Q: The target is bacterial Partition protein C, or possibly one domain of it: MLTTTAHVVTPKVFKELIAAGLVTSARVESGDKGLVTVVRVGMNERILGAARGGVRYFQSLDGAASALQSYGIMRFEVDIAHWVPKTAVRGYKSSPAAEAESEV

The starting binder is a nanobody: EVQLVESGGGLVQPGRSLTLSCAASGFTIIGNLMGWYRQAPGKQRELVAAIEEDYPRYADSVKGRFTISRDNAKNSIYLQMNSLRPEDTALYYCAALAEVRGKEGLYWGQGTQVTVSS

Folding the sequences together gives this model.
């Protein structure tokens, strides 16, 4: 049961919702500028935001998973049907810093 | 300013009932997720019941014994606790997931103590 608008919440609120046991499910999916993390709370979904505002995008599944694990989410679904991983992009060079990239 | 004020806690014998109340101010409960949590000494705070519109949800440990309800006119929610057990002893908190000044946040009351003991 999804409303017409998903709510972007700050990292502080996102962490509080998880700690309060309000999150019933979590997933990582493709967004406009990278992977986004989404949790279900009540009848609505919430999207992890950046500390300065706007949606937080991850450029790798490892980065998204690391963030969720740090908040205490150990199981989540992944929907990457439309995701183009950096390793598949011509000219990509792997580095730890690139995989930890935050919002654009 | 957002406030949640719980009342109705007390000392009761096992098998008895209590009704907790939570009066909200500074926001409307309409359209917001409201809930009851509890925390026993040395344990993490846990969800007991939540309600959004007319759709309640319950922790497995309280299903069939507790009932959450809301009264929009009084801007309040309630927790009817029946068949109380010693393990229900805890500080009970009212909570709201509410949007204030365009920012959604989780708000907590100060709690009301429920003690179930012979």
């Amino acid at each position: 049961m999804l409303t017409t608008t998903a709510h972007v919440v700050t990292p502080k609120v996102f962490k509080e919702l998880i700690a309060a046991g309000l999150v019933t499910s979590a997933r990582v999916e493709s967004g406009d500028k990278g992977l986004v993390t989404v949790v279900r709370v009540g009848m609505n979904e919430r999207i992890l935001g950046a500390a300065r505002g706007g949606v937080r995008y991850f450029q790798s599944l490892d980065g998204a998973a690391s963030a969720l694990q740090s908040y205490g989410i150990m199981r989540f679904e992944v929907d990457i049907a439309h995701w183009v991983p950096k390793t598949a992009v011509r000219g990509y060079k792997s580095s730890p810093a690139a995989e930890a990239e935050s919002e654009v | 300013e957002v406030q949640l004020v719980e009342s109705g806690g007390g000392l009761v014998q096992p098998g008895r009932s209590l009704t907790l109340s939570c009066a909200a101010s500074g926001f409307t409960i309409i359209g917001n997720l409201m809930g009851w949590y509890r925390q026993a000494p040395g344990k993490q705070r846990e969800l007991v019941a939540a309600i959004e519109e007319d759709y309640p949800r319950y922790a497995d440990s309280v299903k069939g014994r507790f009932t959450i309800s809301r009264d929009n006119a009084k801007n309040s929610i309630y927790l009817q606790m029946n068949s109380l057990r010693p393990e229900d002893t805890a500080l009970y908190y009212c909570a709201a997931l509410a949007e204030v000044r365009g920012k959604e946040g989780l708000y907590w009351g100060q709690g009301t103590q429920v003690t179930v003991s012979s």

Where does it sit?

A: It covers a helical patch around the target's Leu17, the adjoining loop with Leu22, and the stretch from Val41 to Arg46. Numbering is sequential along each chain. All structures and binding changes are computed, with no measurement to confirm them.

Q: Taking this nanobody as the parent, which way does serine in place of its Asp54 shift affinity?

A: Neither way; predicted affinity is about unchanged, so the parent stays. Neither residue at this CDR2 position keeps steady contact with the target.

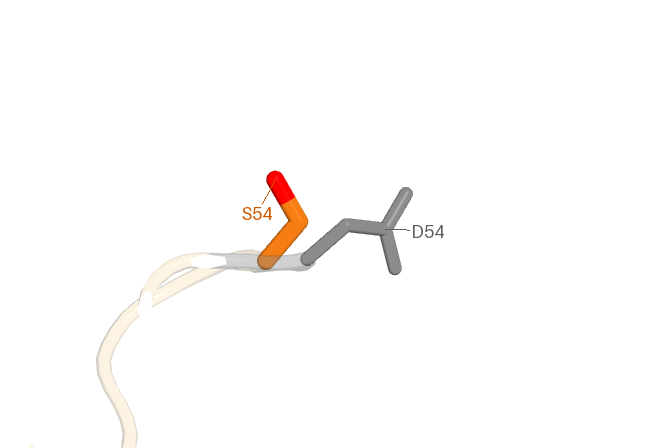
Serine (orange) in place of the binder's Asp54 (gray), with no target residue (blue elsewhere) close enough to draw. Only one of the repeated predictions is pictured each time, with dashes for its possible hydrogen bonds; some don't hold up in repeat predictions, and the text doesn't count them.

Q: Does arginine in place of Glu52 weaken or strengthen binding?

A: It weakens predicted binding. In CDR2, Glu52 lies against the target's Met43 and hydrogen-bonds to its backbone and to Asn44. The variant has no reliable pose, but arginine may be too long for those bonds.

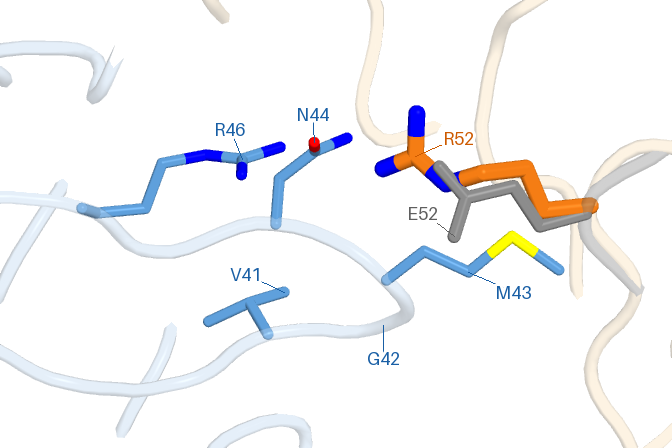
Arginine in place of Glu52, overlaid on the parent's pose, near target Met43, Asn44 and Arg46.

Q: With leucine in place of Glu52, does the binder hold on as well?

A: No, it is predicted to hold less well, and its placement is uncertain. Leucine's side chain cannot form glutamate's hydrogen bonds, which probably matters.

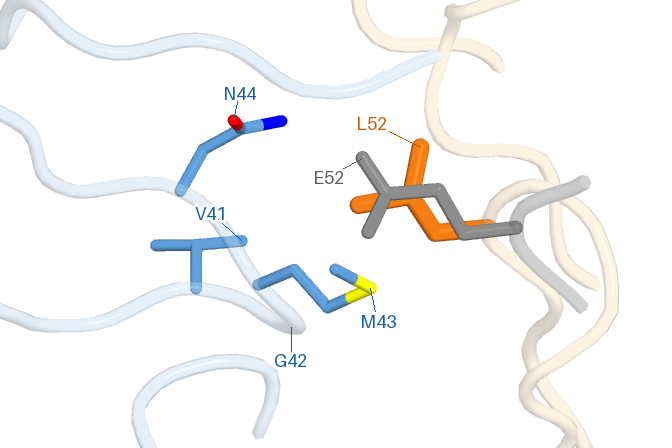
Leucine in place of Glu52, near target Val41 through Asn44.

Q: Which way does lysine in place of Glu52 move affinity?

A: Downward, by prediction, with no dependable pose. Lysine can donate hydrogen bonds but cannot accept them as glutamate does, a possible mismatch here. The parent keeps Glu52.

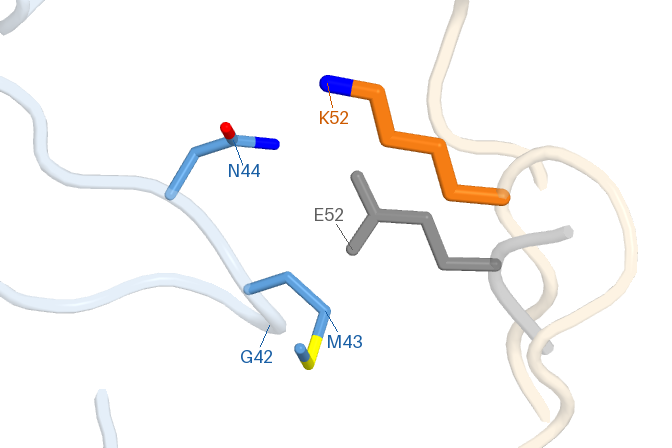
Lysine in place of Glu52, near target Gly42, Met43 and Asn44.

Q: Does glutamate in place of Leu97 weaken or strengthen binding?

A: It weakens modelled binding. Leu97, in CDR3, rests against the target's Leu17. The variant's contacts are uncertain, but burying a charge beside that nonpolar residue is probably costly.

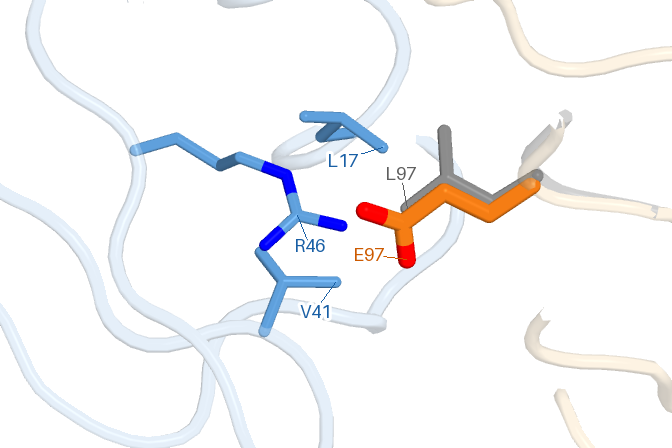
Glutamate in place of Leu97, overlaid on the parent's pose, near target Leu17, Val41 and Arg46.

Q: Does the variant with phenylalanine in place of Leu97 hold on as well?

A: Yes, and it is predicted to hold better. The ring keeps the target's Leu17 and also reaches Val41 and Arg46, probably filling the patch more fully. The binder's Glu104 gains packing and a hydrogen bond with target His7. This becomes the parent.

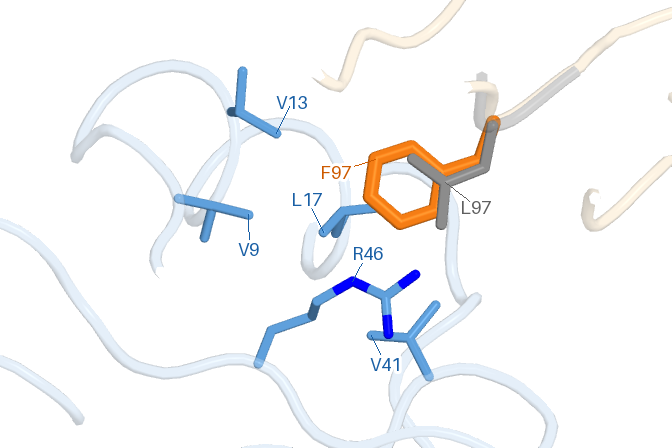
Phenylalanine in place of Leu97, near target Leu17, Val41 and Arg46.

Q: Where does tyrosine in place of Glu104 send affinity?

A: Downward, in the prediction. Besides touching His7, this CDR3 glutamate forms a salt bridge with the target's Arg46. The variant cannot be placed reliably, but losing the charge pair is a plausible cause.

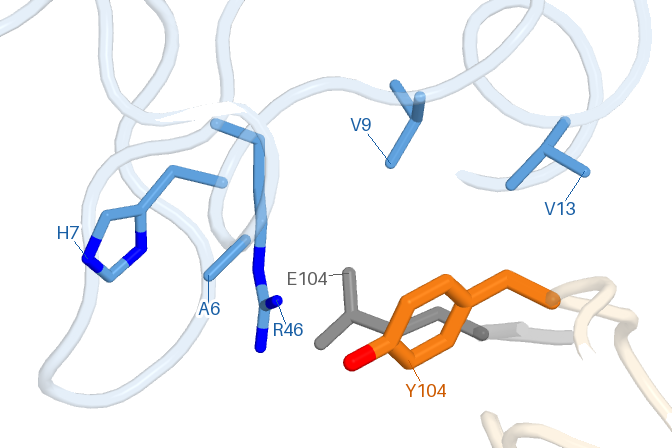
Tyrosine in place of Glu104, near target His7 and Arg46.

Q: Does asparagine in place of Leu106 weaken or strengthen binding?

A: It greatly weakens predicted binding and leaves the pose unresolved. Leu106, in CDR3, leans on Glu16 in the target's helix, which a polar amide may cover poorly.

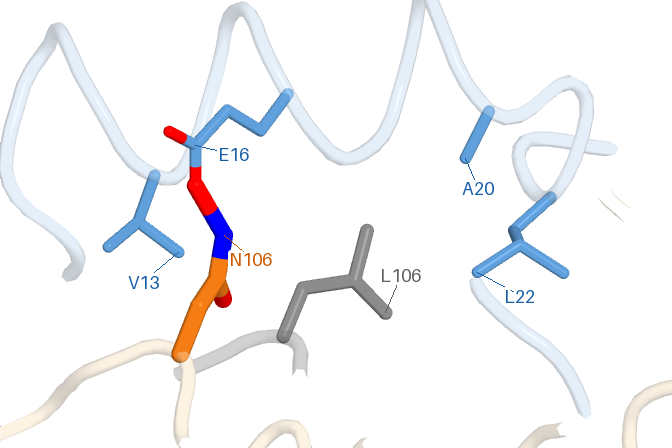
Asparagine in place of Leu106, near target Val13, Glu16 and Ala20.

Q: With glutamine in place of Glu52, is the hold as good as before?

A: Yes, and far better in the prediction, making this the parent. Glutamine keeps the Met43 packing and the hydrogen bonds to Met43's backbone and Asn44. Contact with target Gly42 passes from position 52 to the binder's Leu33, while Glu104 leaves His7. These shifts hardly explain so large a gain; perhaps a neutral amide of the same reach is easier to bury.

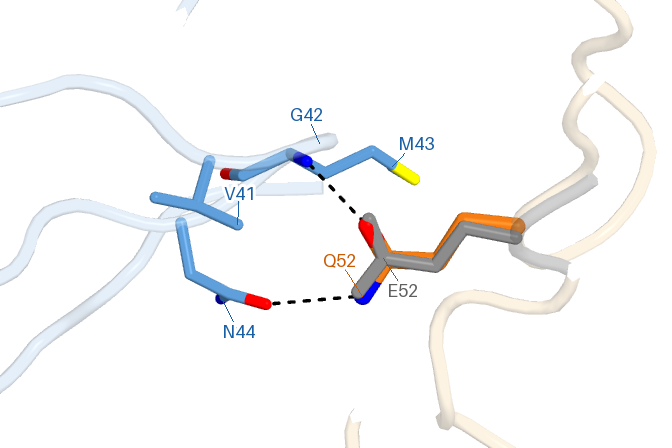
Glutamine in place of Glu52, near target Gly42, Met43 and Asn44.

Q: In which direction does tyrosine in place of Glu53 shift affinity?

A: Neither; computed affinity is about the same, and Glu53 stays. Both CDR2 side chains touch the target's Met43, and the ring finds no new partner.

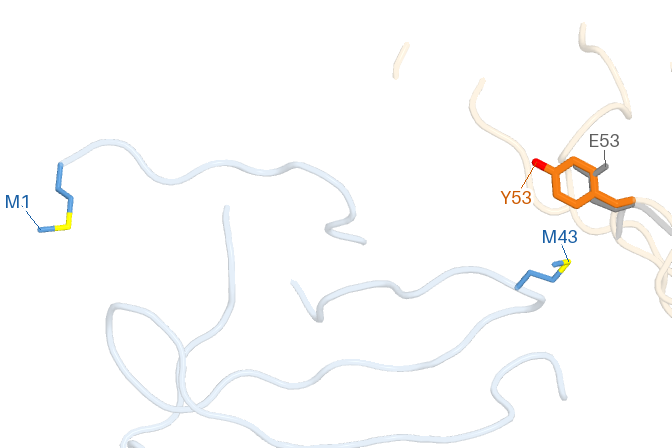
Tyrosine in place of Glu53, near target Met1 and Met43.

Q: Does isoleucine in place of Arg57 weaken or strengthen binding?

A: It sharply weakens expected binding. Arg57, in CDR2, hydrogen-bonds to the backbone of the target's Gly21. Isoleucine makes no lasting contact, probably because it is short and lacks a side-chain donor.

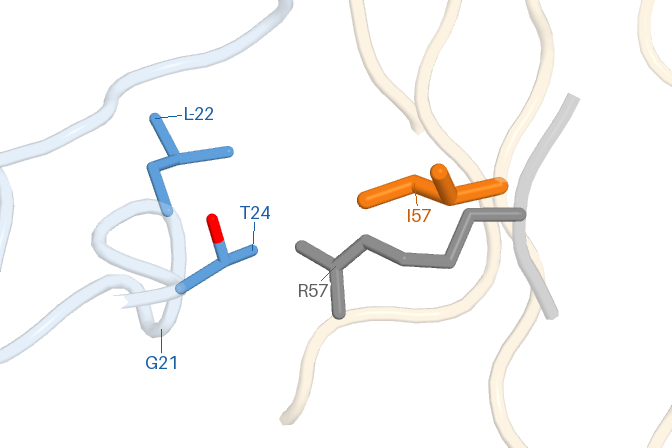
Isoleucine in place of Arg57, near target Gly21, Leu22 and Thr24.

Q: Does the binder hold on as well with isoleucine in place of Phe97?

A: No, its predicted hold is weaker. Isoleucine keeps the target's Leu17 but trades Val41 for Leu22, and the binder's Leu33 also loses Val41. As with leucine, a smaller side chain seems unable to span Leu17 and Val41.

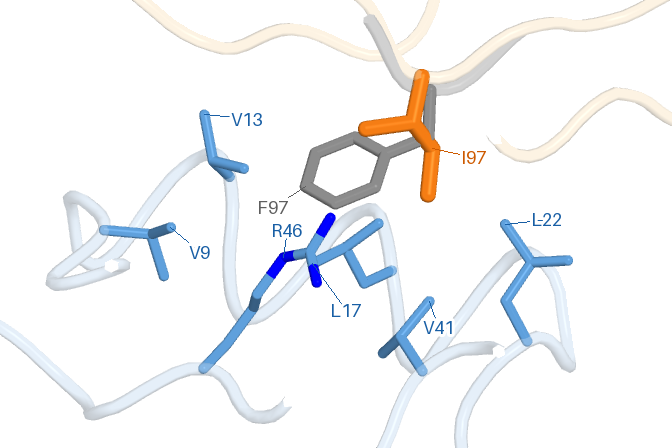
Isoleucine in place of Phe97, near target Leu17, Leu22 and Val41.

Q: Which way does tyrosine in place of Leu106 shift affinity?

A: Steeply downward, as modelled. Leucine's contact with target Glu16 gives way to an uncertain pose. The ring may be too bulky, or its hydroxyl too polar, beside the helix.

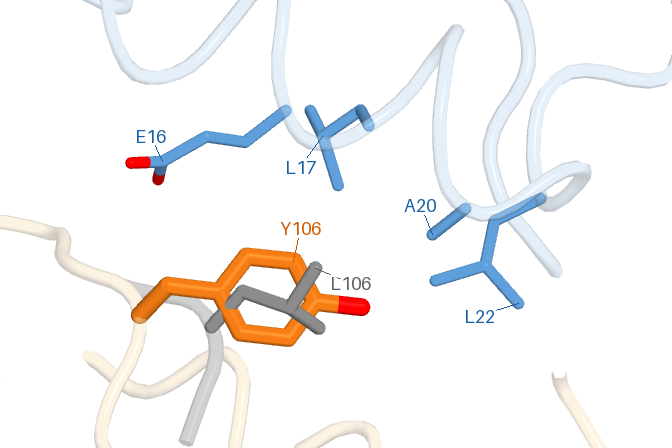
Tyrosine in place of Leu106, near target Glu16, Leu17 and Ala20.

Q: Does arginine in place of Leu106 weaken or strengthen binding?

A: Predicted binding is much weaker, with no trustworthy pose, although arginine could in principle pair with the target's Glu16. Together with asparagine and tyrosine, this suggests that leucine's compact, nonpolar shape is what fits.

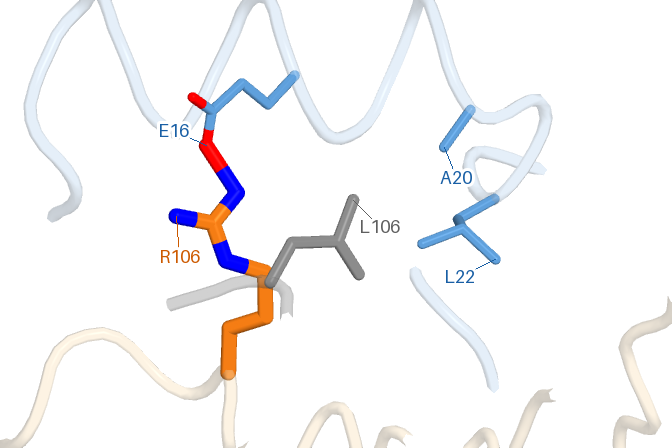
Arginine in place of Leu106, near target Glu16, Ala20 and Leu22.

Q: With phenylalanine in place of Tyr55, does the binder still hold on as well?

A: Yes, about as well, by prediction. Either ring at this CDR2 position lies against the target's Met43, so the hydroxyl appears dispensable. The parent keeps Tyr55.

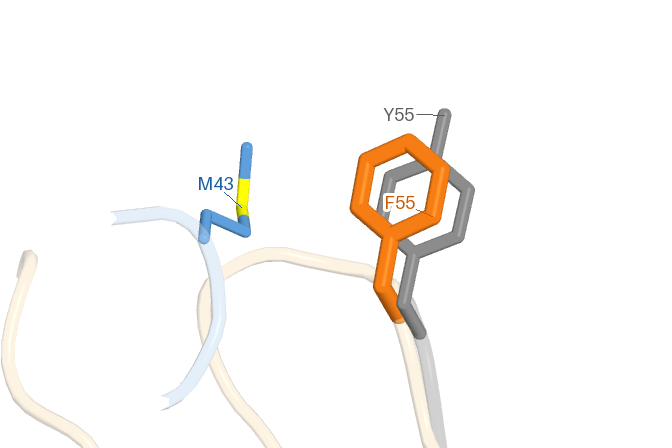
Phenylalanine in place of Tyr55, near target Met43.

Q: Which way does isoleucine in place of Pro56 move affinity?

A: Upward; predicted affinity rises, and this becomes the parent. Neither residue touches the target steadily, but the binder's Tyr55 now reaches target Gly42, and Phe97 reaches target Val13. The effect looks indirect: removing proline's backbone constraint may let CDR2 settle differently.

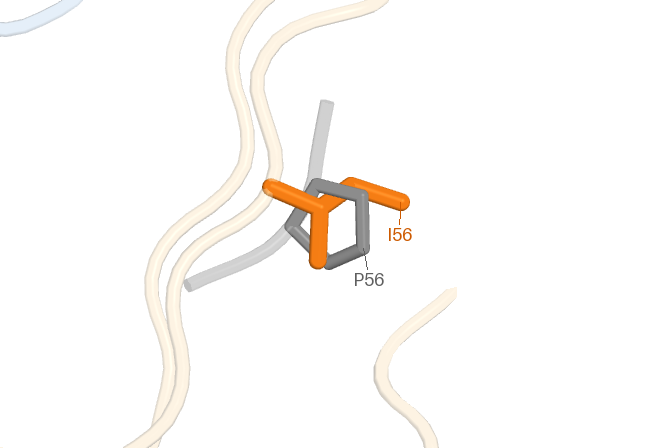
Isoleucine in place of Pro56, with no target residue close enough to draw.

Q: Does asparagine in place of Gln52 weaken or strengthen binding?

A: It greatly weakens computed binding, so Gln52 stays. Asparagine loses the hold on target Met43 and Asn44, presumably because it is one carbon shorter. The binder's Leu33 also loses Val41 and Gly42, and Glu53 loses Met43, although Phe97 picks up Arg46.

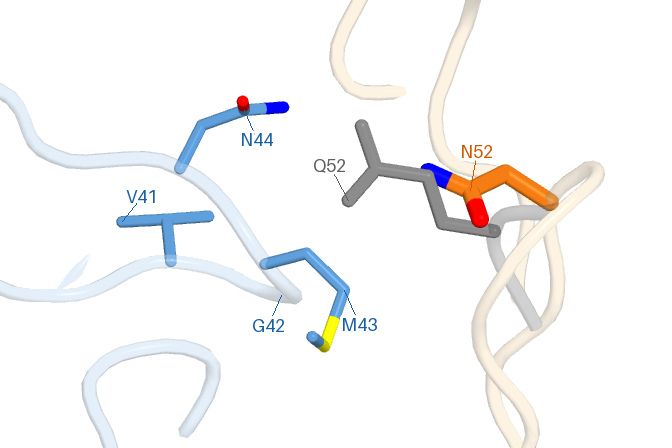
Asparagine in place of Gln52, near target Val41 through Asn44.

Q: Which variant ranks best overall?

A: The one carrying Gln52, Ile56 and Phe97, which has a confidently modelled interface and is predicted to bind far better than the start: EVQLVESGGGLVQPGRSLTLSCAASGFTIIGNLMGWYRQAPGKQRELVAAIQEDYIRYADSVKGRFTISRDNAKNSIYLQMNSLRPEDTALYYCAAFAEVRGKEGLYWGQGTQVTVSS

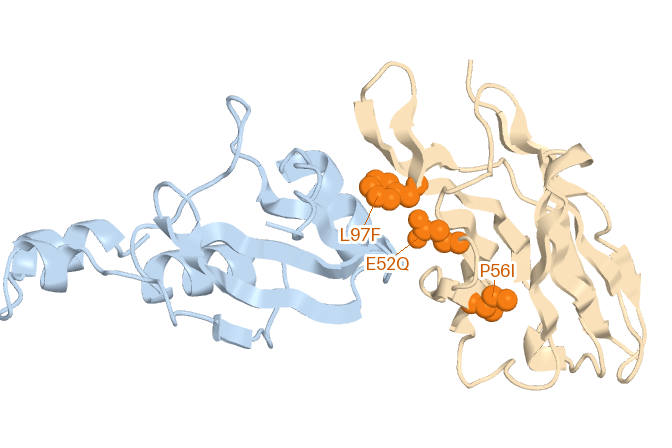
The final complex, with the target pale blue, the binder pale orange and the side chains that differ from the start as orange spheres.

Q: What does this target want from a binder?

A: The predictions favor glutamine at binder position 52, neutral and long enough to hydrogen-bond with the target's Met43 backbone and Asn44. They favor phenylalanine at 97 across target Val13, Leu17 and Val41, and leucine at 106 against Glu16 and Leu17. Arginine suits 57, reaching the target's Gly21 backbone, and glutamate suits 104, opposite Arg46. Isoleucine is preferred to proline at 56, apparently indirectly.

The binder's Leu33, Tyr37 and Leu47 also line the interface, though no variant tests them, while positions 53, 54 and 55 tolerate the replacements tried. The predictions argue against a short, nonpolar or charged residue at 52, a smaller or acidic one at 97, a polar or bulky one at 106, and giving up the hydrogen bond at 57 or the salt bridge at 104.